# Reading the interface between a minibinder and a radical SAM protein

The target was a radical SAM protein from Cyanophyceae.

Target sequence: MNQLISIEKLANKILNNPRNTGVTFSGGEPFLQASALTELAKTLKARGLNVMSFSGFTLQELESKNAPVAAQELLSQLDILIDGPFIETLAIHSPNSLVSSSNQRVRVFNPALKNQLNWASDRLEIHVLKDGSRIFTGYWGQLGLGEN

Starting binder sequence: MSVYEVRNRLGLSLVDAVLENLPGFEVQIILDANADTFSVDVTIKIYNDDPGIVLDMPRLFNVFLDVAKRFEREYGVDIDLTVEEN

This is the structural model for those sequences.
Amino acid sequence: MNQLISIEKLANKILNNPRNTGVTFSGGEPFLQASALTELAKTLKARGLNVMSFSGFTLQELESKNAPVAAQELLSQLDILIDGPFIETLAIHSPNSLVSSSNQRVRVFNPALKNQLNWASDRLEIHVLKDGSRIFTGYWGQLGLGEN
Amino acid sequence: MSVYEVRNRLGLSLVDAVLENLPGFEVQIILDANADTFSVDVTIKIYNDDPGIVLDMPRLFNVFLDVAKRFEREYGVDIDLTVEEN
């Protein structure tokens, strides 16, 4: 419990601002916490929020038998996945890019969001968890890739 | 550069400071950008659920203030900083 706060309490903090339209899982490796993040994603999606996640795993790895526990459960909840490791020699330095290196892929599972990836918002909320993982409000492509 | 891009870069720098100075703590960083005034209001909430730990809040405030002052100098943005223990 000291490394993770209650999913319900975290969801309530995120939902406290009714203008939030979605969240991005980032920091550390979200898919190593896939079971907990699946529960959070289900809660947020039930309240109408969209869910995006970064992963250092490729989609192929996440769909394989060697995937982290519950990886497919979390995948089923995502509207958008940005997958693939950051590779410095392939870095993209454009502030308009959703990916940090050219090997990374943007997977839009909810096609209604294809043209709604919008970074401009008056409020940004960043939730830094006890294990160093980060959850951002909104669709903040490069914010989630500031570290691995 | 837009105030939103400055605010996003500020947020990432504040995350770095949190990870360096507050490992093992839950922290919420709230950044409100205002394009009309070219300003960002920052609230940092530090959640301490261990009654045996006393956080040095003046030192932590100065850590985050140093980041904020660097951004003010570099980008010409006005930053209002609040740091709370919850």
């Amino acid at each position: 419990m000291n490394q993770l706060i209650s999913i319900e309490k975290l969801a309530n903090k995120i939902l406290n601002n009714p203008r939030n339209t979605g969240v991005t899982f980032s920091g550390g490796e979200p898919f190593l916490q896939a079971s907990a993040l699946t529960e959070l994603a289900k809660t947020l999606k039930a309240r109408g929020l969209n869910v995006m996640s970064f992963s250092g795993f490729t989609l192929q790895e996440l769909e394989s038998k060697n995937a982290p526990v519950a990886a497919q459960e979390l995948l089923s909840q995502l509207d958008i996945l940005i997958d693939g490791p950051f590779i410095e020699t392939l870095a993209i330095h454009s502030p308009n890019s959703l990916v940090s290196s050219s090997n990374q892929r943007v997977r839009v599972f909810n096609p209604a969001l294809k043209n709604q990836l919008n970074w401009a918002s008056d409020r940004l909320e960043i939730h830094v968890l006890k294990d160093g993982s980060r959850i951002f409000t909104g669709y903040w492509g490069q914010l989630g890739l500031g570290e691995n | 550069m837009s105030v939103y891009e400055v605010r996003n870069r500020l947020g990432l720098s504040l995350v770095d400071a949190v990870l360096e100075n507050l490992p093992g703590f839950e922290v919420q960083i709230i950044l409100d950008a205002n394009a009309d005034t070219f300003s960002v209001d920052v609230t940092i909430k530090i959640y301490n659920d261990d009654p045996g730990i006393v956080l040095d809040m003046p030192r932590l405030f100065n850590v985050f203030l140093d980041v904020a002052k660097r951004f003010e100098r570099e980008y010409g943005v006005d930053i209002d900083l609040t740091v709370e223990e919850n």

All structures and effects on binding described here were computed predictions, plausible estimates rather than measurements.

## The first helix and the first strand

Round 1 introduced Y4→M and R7→M in the binder's first helix, and the predicted verdict was improved binding. Y4 had hydrogen-bonded to target D122, and R7 to the backbone of target S121 and D122. The methionines traded these bonds for packing along target S121 to L124, suggesting that flexible nonpolar side chains could serve this stretch. Both edits were carried forward into the parent sequence, the best design so far.

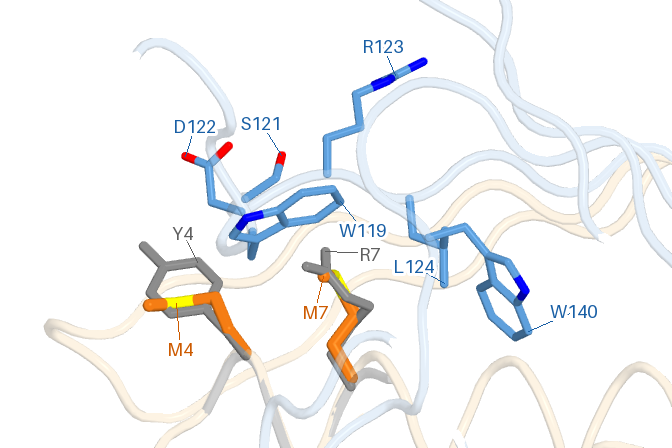
Y4→M and R7→M near target S121 to L124, with old side chains in gray, new ones in orange and target residues in blue. Each close-up shows one of several predicted models, with close polar atoms joined by dashes; a bond that most other predictions lack is treated as absent in the text.

When the binder took on V15→I, E26→K and D32→K in round 2, the computed result was weaker binding. I15 exchanged target V128 for F136. The lysines removed salt bridges to target K13, R19 and R123, and K32 put a positive charge beside R123. Charge mismatch was a plausible cause, and the edits were dropped.

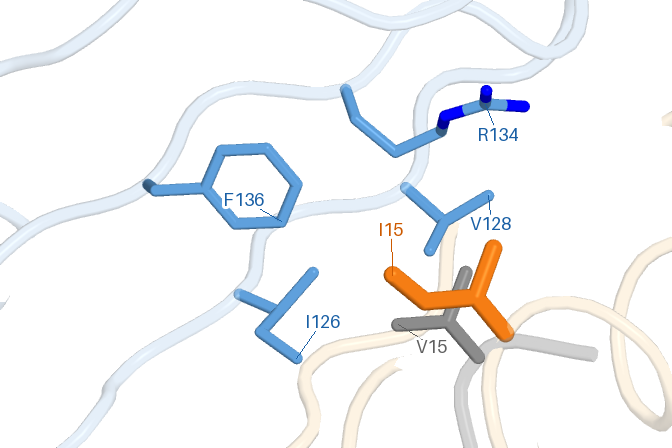
V15→I among target I126, V128, R134 and F136.

The round 3 mutant, V18→Q with F25→D, was classed as affinity-reducing in the prediction. Q18 still lay against target V128, and D25, like the phenylalanine, only grazed target V128 to K130. However, the binder shifted, and its L19 left target G132. Making two hydrophobic positions polar may have disturbed its seating, and neither edit was kept.

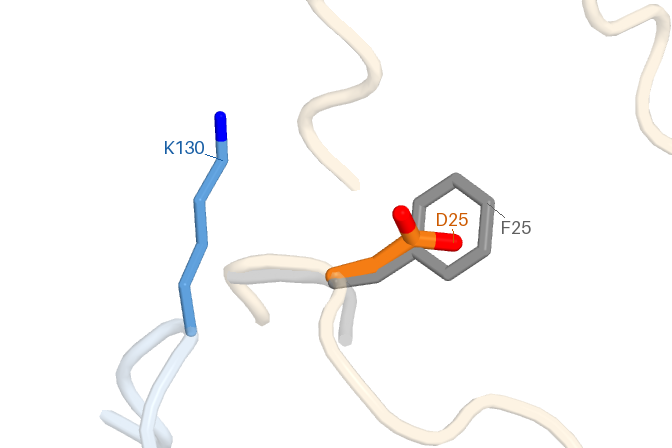
F25→D near target K130, with the old binder laid onto the new pose.

In round 4, the binder bearing M4→Y, E26→H, D32→P and A33→L was predicted to engage the target more tightly than the parent sequence did. H26 gave up the salt bridge to target K13 but packed against K13, H127 and L129 and hydrogen-bonded to H127. L33 kept alanine's backbone hydrogen bond to target D122 and reached further, to R123 and Y139. The restored Y4 also met target Y139.

The added packing apparently outweighed the loss of D32's salt bridges and binder M7's contacts, although no single edit could be credited. All four were carried forward.

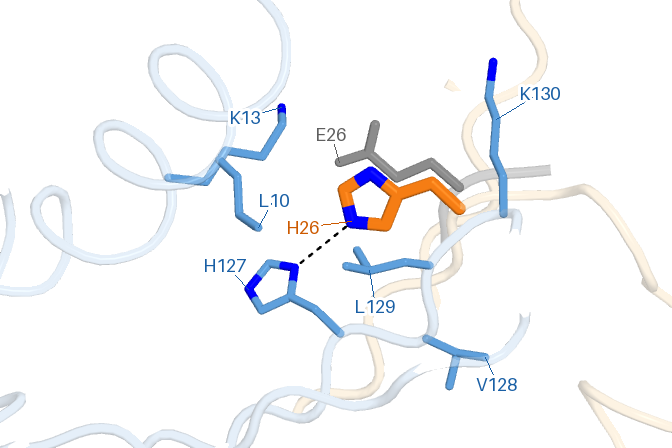
E26→H beside target K13, H127 and L129.

The round 5 variant, with E5→K, I30→Y, L31→D and L33→F, was expected to bind less tightly than the parent sequence. K5 gained a hydrogen bond to target N96, and D31 a salt bridge to target R123. But position 31 stopped packing against target L124, Y30 left target R123, and F33 found no lasting contact. The polar gains seemingly did not repay the lost packing, and the variant was discarded.

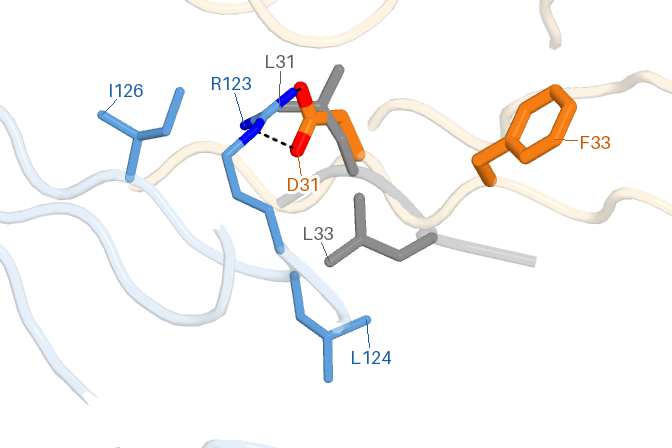
L31→D and L33→F near target R123, L124 and I126, with the old binder laid onto the new pose.

## The helices and the loop after the first strand

With Q28→E, E74→K and V83→A introduced in round 6, the modelled verdict was an improvement. K74, in the binder's second helix, formed a salt bridge to target E147 where glutamate had made no stable contact, and binder R9 joined it. E28 lost a hydrogen bond to target E125 and placed a like charge near it, while position 83 stayed out of the interface. Charge pairing at target E147 was the likeliest explanation, though it was not isolated. All three edits entered the parent sequence.

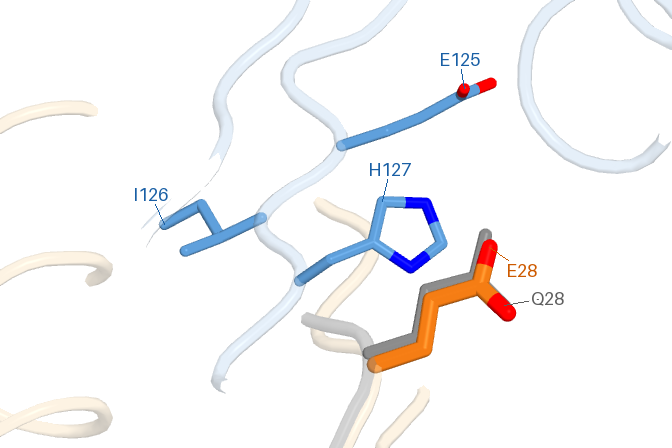
Q28→E beside target E125, I126 and H127.

Once the binder took on R9→E, P32→E and L33→A in round 7, the result was a large predicted loss of binding. E9 lost the salt bridge to target E147. A33 kept its backbone bond but shed leucine's packing against target D122, R123, L124, G138 and Y139. A new salt bridge from E32 to target R123 apparently could not compensate, and the parent sequence stood.

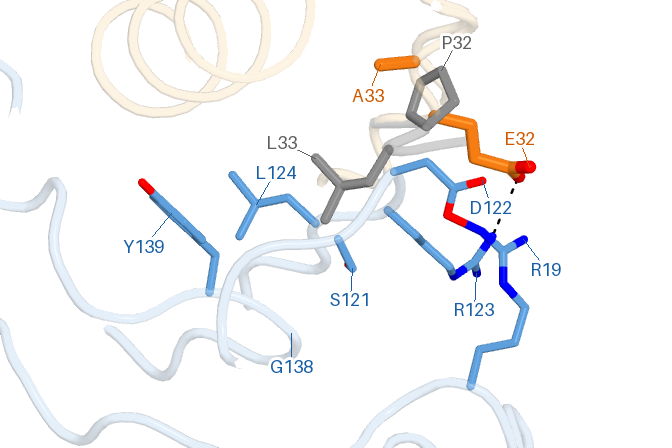
P32→E and L33→A near target D122, R123, G138 and Y139.

Round 8's mutant carried R9→N, L12→V, L31→F and K74→Y, and its computed classification was affinity-reducing. Neither N9 nor Y74 held target E147, and the shorter V12 no longer reached target L143. F31 preserved leucine's contacts with target L124. The lost helix contacts offered a possible reason, and the edits were left behind.

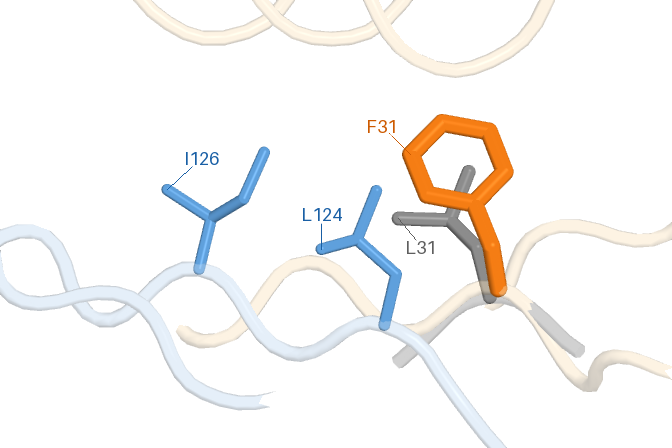
L31→F beside target L124 and I126.

In round 9, the binder bearing L12→M, P32→V and Y47→F was modelled as engaging the target far less tightly than the parent sequence. M12 moved from target L143 to F136, and F47 lacked the hydroxyl for a hydrogen bond to target K13. V32 settled against target R123 while binder I30 and L33 lost touch with it. Which change mattered was unclear, and none was retained.

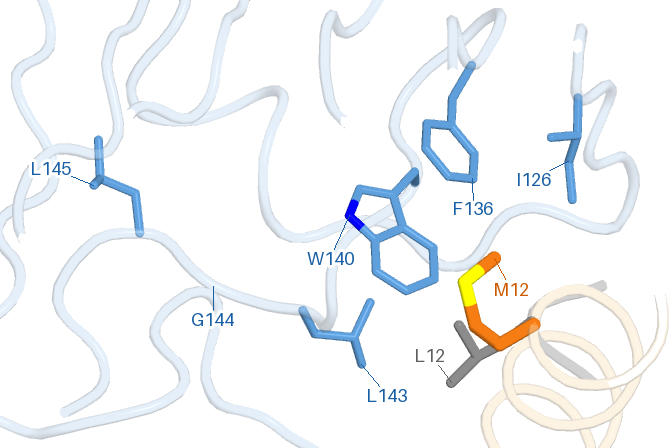
L12→M near target F136, W140 and L143.

The round 10 variant, with L12→N, E28→Q, P32→D and L33→A, was expected to bind far more weakly than the parent sequence. Q28 regained its hydrogen bond to target E125, and D32 its salt bridge to target R123. Yet N12 left target L143, and A33 again retained only its backbone bond. As in round 7, polar contacts seemed a poor exchange for the proline and leucine, and the variant was set aside.

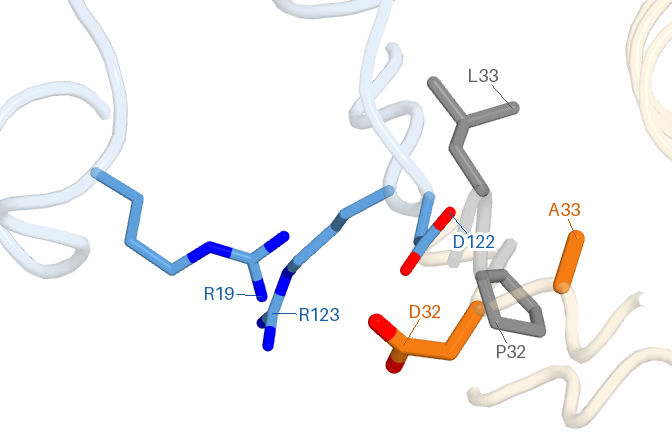
P32→D and L33→A near target R19, D122 and R123, with the old binder laid onto the new pose.

Round 11 introduced L12→R, E28→K and K74→R, and the predicted verdict was severe impairment. R12 only brushed the target's L143 to G146 loop, while K28 still rested on target H127. Despite keeping a positive charge, R74 lost target E147, and binder R9's salt bridge went too. Charge alone therefore seemed insufficient to hold that residue. The edits were dropped.

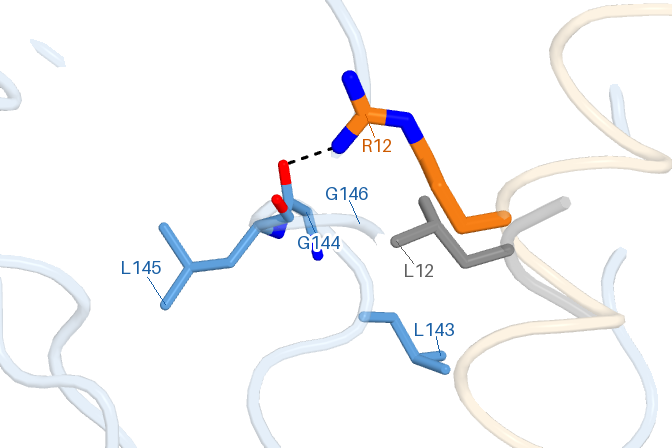
L12→R beside target L143, G144, L145 and G146.

When the binder took on V15→D, P32→W and F71→K in round 12, the computed result was much weaker binding. V15 had nestled against target I126, V128 and R134, and F71 against target E147. The variant could not be placed reliably, so no new contacts could explain the result. Burying aspartate against a largely hydrophobic patch was one possible cost. The parent sequence remained.

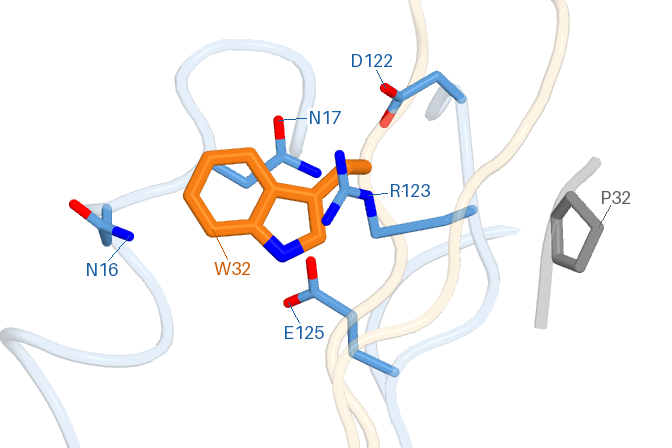
P32→W near target D122, R123 and E125, with the variant laid onto the earlier design's pose.

The round 13 mutant, L12→M with E28→H, was classed as roughly affinity-neutral in the prediction. M12 exchanged target L143 for F136 and G144, and H28 replaced the like-charge pairing with a hydrogen bond to target E125. Unless H28 masked a cost, methionine was tolerable at position 12, which pointed to P32→V or Y47→F as the trouble in round 9. Neither new edit was adopted.

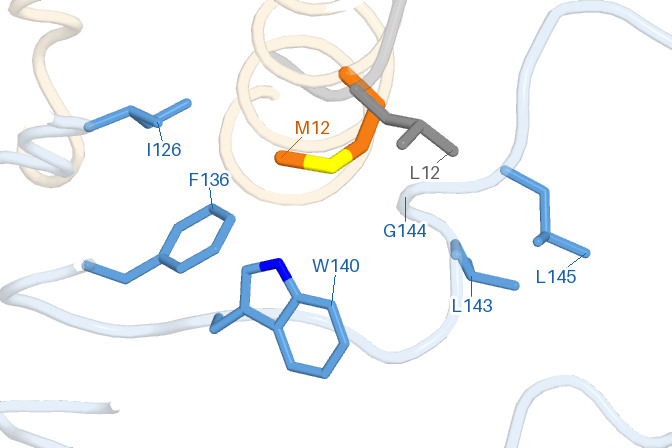
L12→M among target F136, L143 and G144.

## The strand pairing and its flanking loops

In round 14, the binder bearing M7→S, L19→M, G24→L and E28→M was predicted to engage the target about as tightly as the parent sequence. Positions 7 and 24 remained marginal, M19 added contact with target R134, and M28 lay against target E125 and H127. Binder L12 lost target L143, and binder Y47 lost its hydrogen bond to target K13, suggesting that neither contact was indispensable. The parent sequence was unchanged.

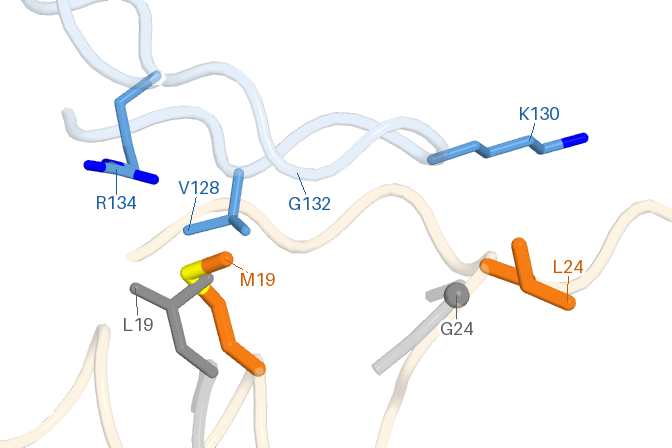
L19→M and G24→L near target V128, K130, G132 and R134.

The round 15 variant, with H26→N, V27→P and L31→Y, was expected to bind far less tightly than the parent sequence. No trustworthy arrangement of the complex emerged, leaving the cause uncertain. V27 had paired its backbone with target V128, and proline, which lacks an amide hydrogen, could have broken that pairing. H26's packing around target H127 was also at stake. The variant was discarded.

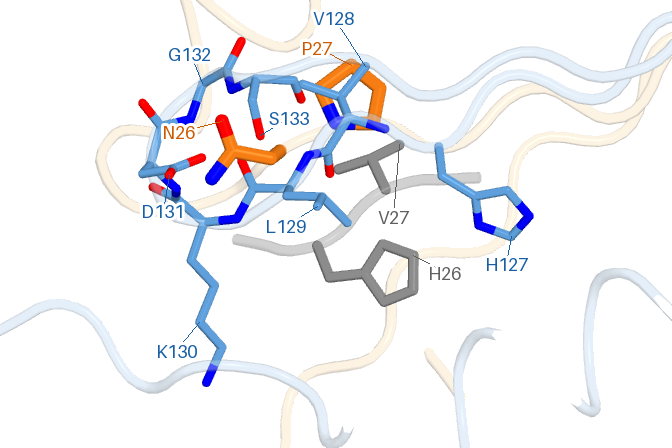
H26→N and V27→P near target H127 to K130, with the variant laid onto the earlier design's pose.

With L19→V, F25→L, L31→Y and K74→R introduced in round 16, the modelled verdict was a large impairment. V19 no longer reached target G132, and R74 again failed to hold target E147. L25 remained peripheral, and Y31 kept the contacts with target L124. The losses at positions 19 and 74 may have contributed, though the contacts did not clearly explain so large a fall. Nothing was carried forward.

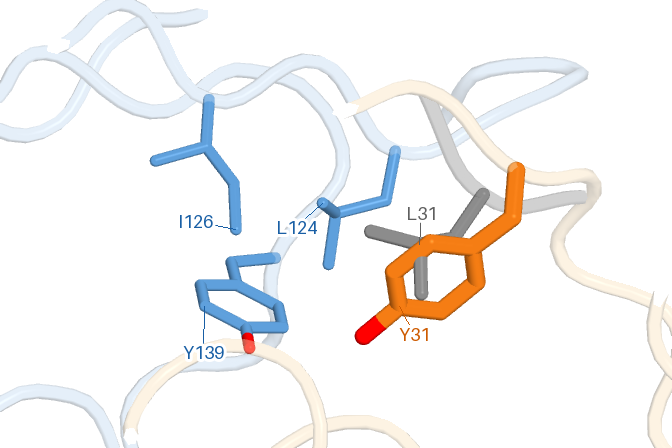
L31→Y near target L124, I126 and Y139.

When the binder took on L33→V and D49→F in round 17, the result was a large predicted loss of binding. The shorter, β-branched V33 kept the backbone bond to target D122 but none of leucine's packing, and F49 forfeited the salt bridge to target K130. Either loss could have been responsible, and both edits were dropped.

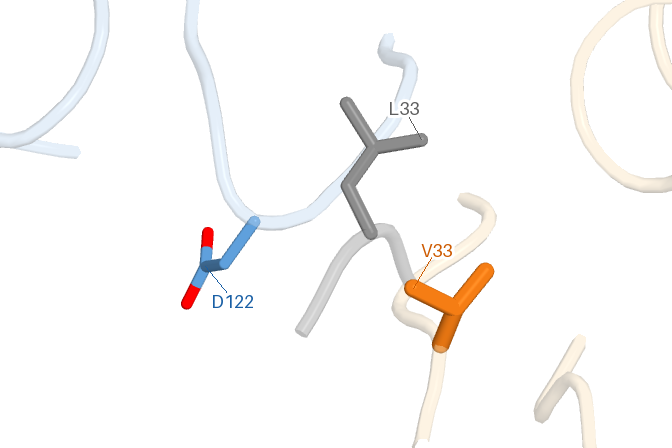
L33→V beside target D122, with the old binder laid onto the new pose.

## The whole interface

The best design came from round 6 and was predicted to bind far better than the start, with a confidently modelled interface. It carried R7→M, E26→H, Q28→E, D32→P, A33→L, E74→K and V83→A.

Final binder sequence: MSVYEVMNRLGLSLVDAVLENLPGFHVEIILPLNADTFSVDVTIKIYNDDPGIVLDMPRLFNVFLDVAKRFERKYGVDIDLTAEEN

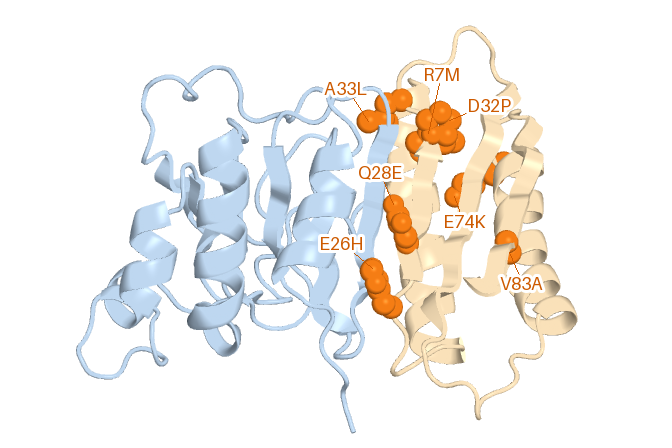
The whole final complex, with the target in pale blue, the binder in pale orange and side chains that differ from the start as orange spheres.

The predictions favored a binder that paired its backbone at V27, I29, L31 and L33 with target V128, I126, L124 and D122. At one end of this strand they favored histidine at 26, against target H127. At the other they favored proline at 32 followed by a leucine reaching target Y139. Alanine, valine and phenylalanine at 33 all failed to reproduce that packing.

Around the strand, the favored design had nonpolar side chains at binder positions 12, 15, 18 and 19, R9 and K74 facing target E147, and D49 facing target K130. Binder position 28 appeared tolerant, accepting glutamate, histidine or methionine.

Because edits always came in groups, these preferences remained inferences. With that caution, the predictions favored avoiding proline at binder position 27, polar or charged residues at 12, 15 and 18, aromatic or acidic residues at 31, and arginine in place of K74. They also favored keeping the packing around L33 over trading it for a salt bridge to target R123.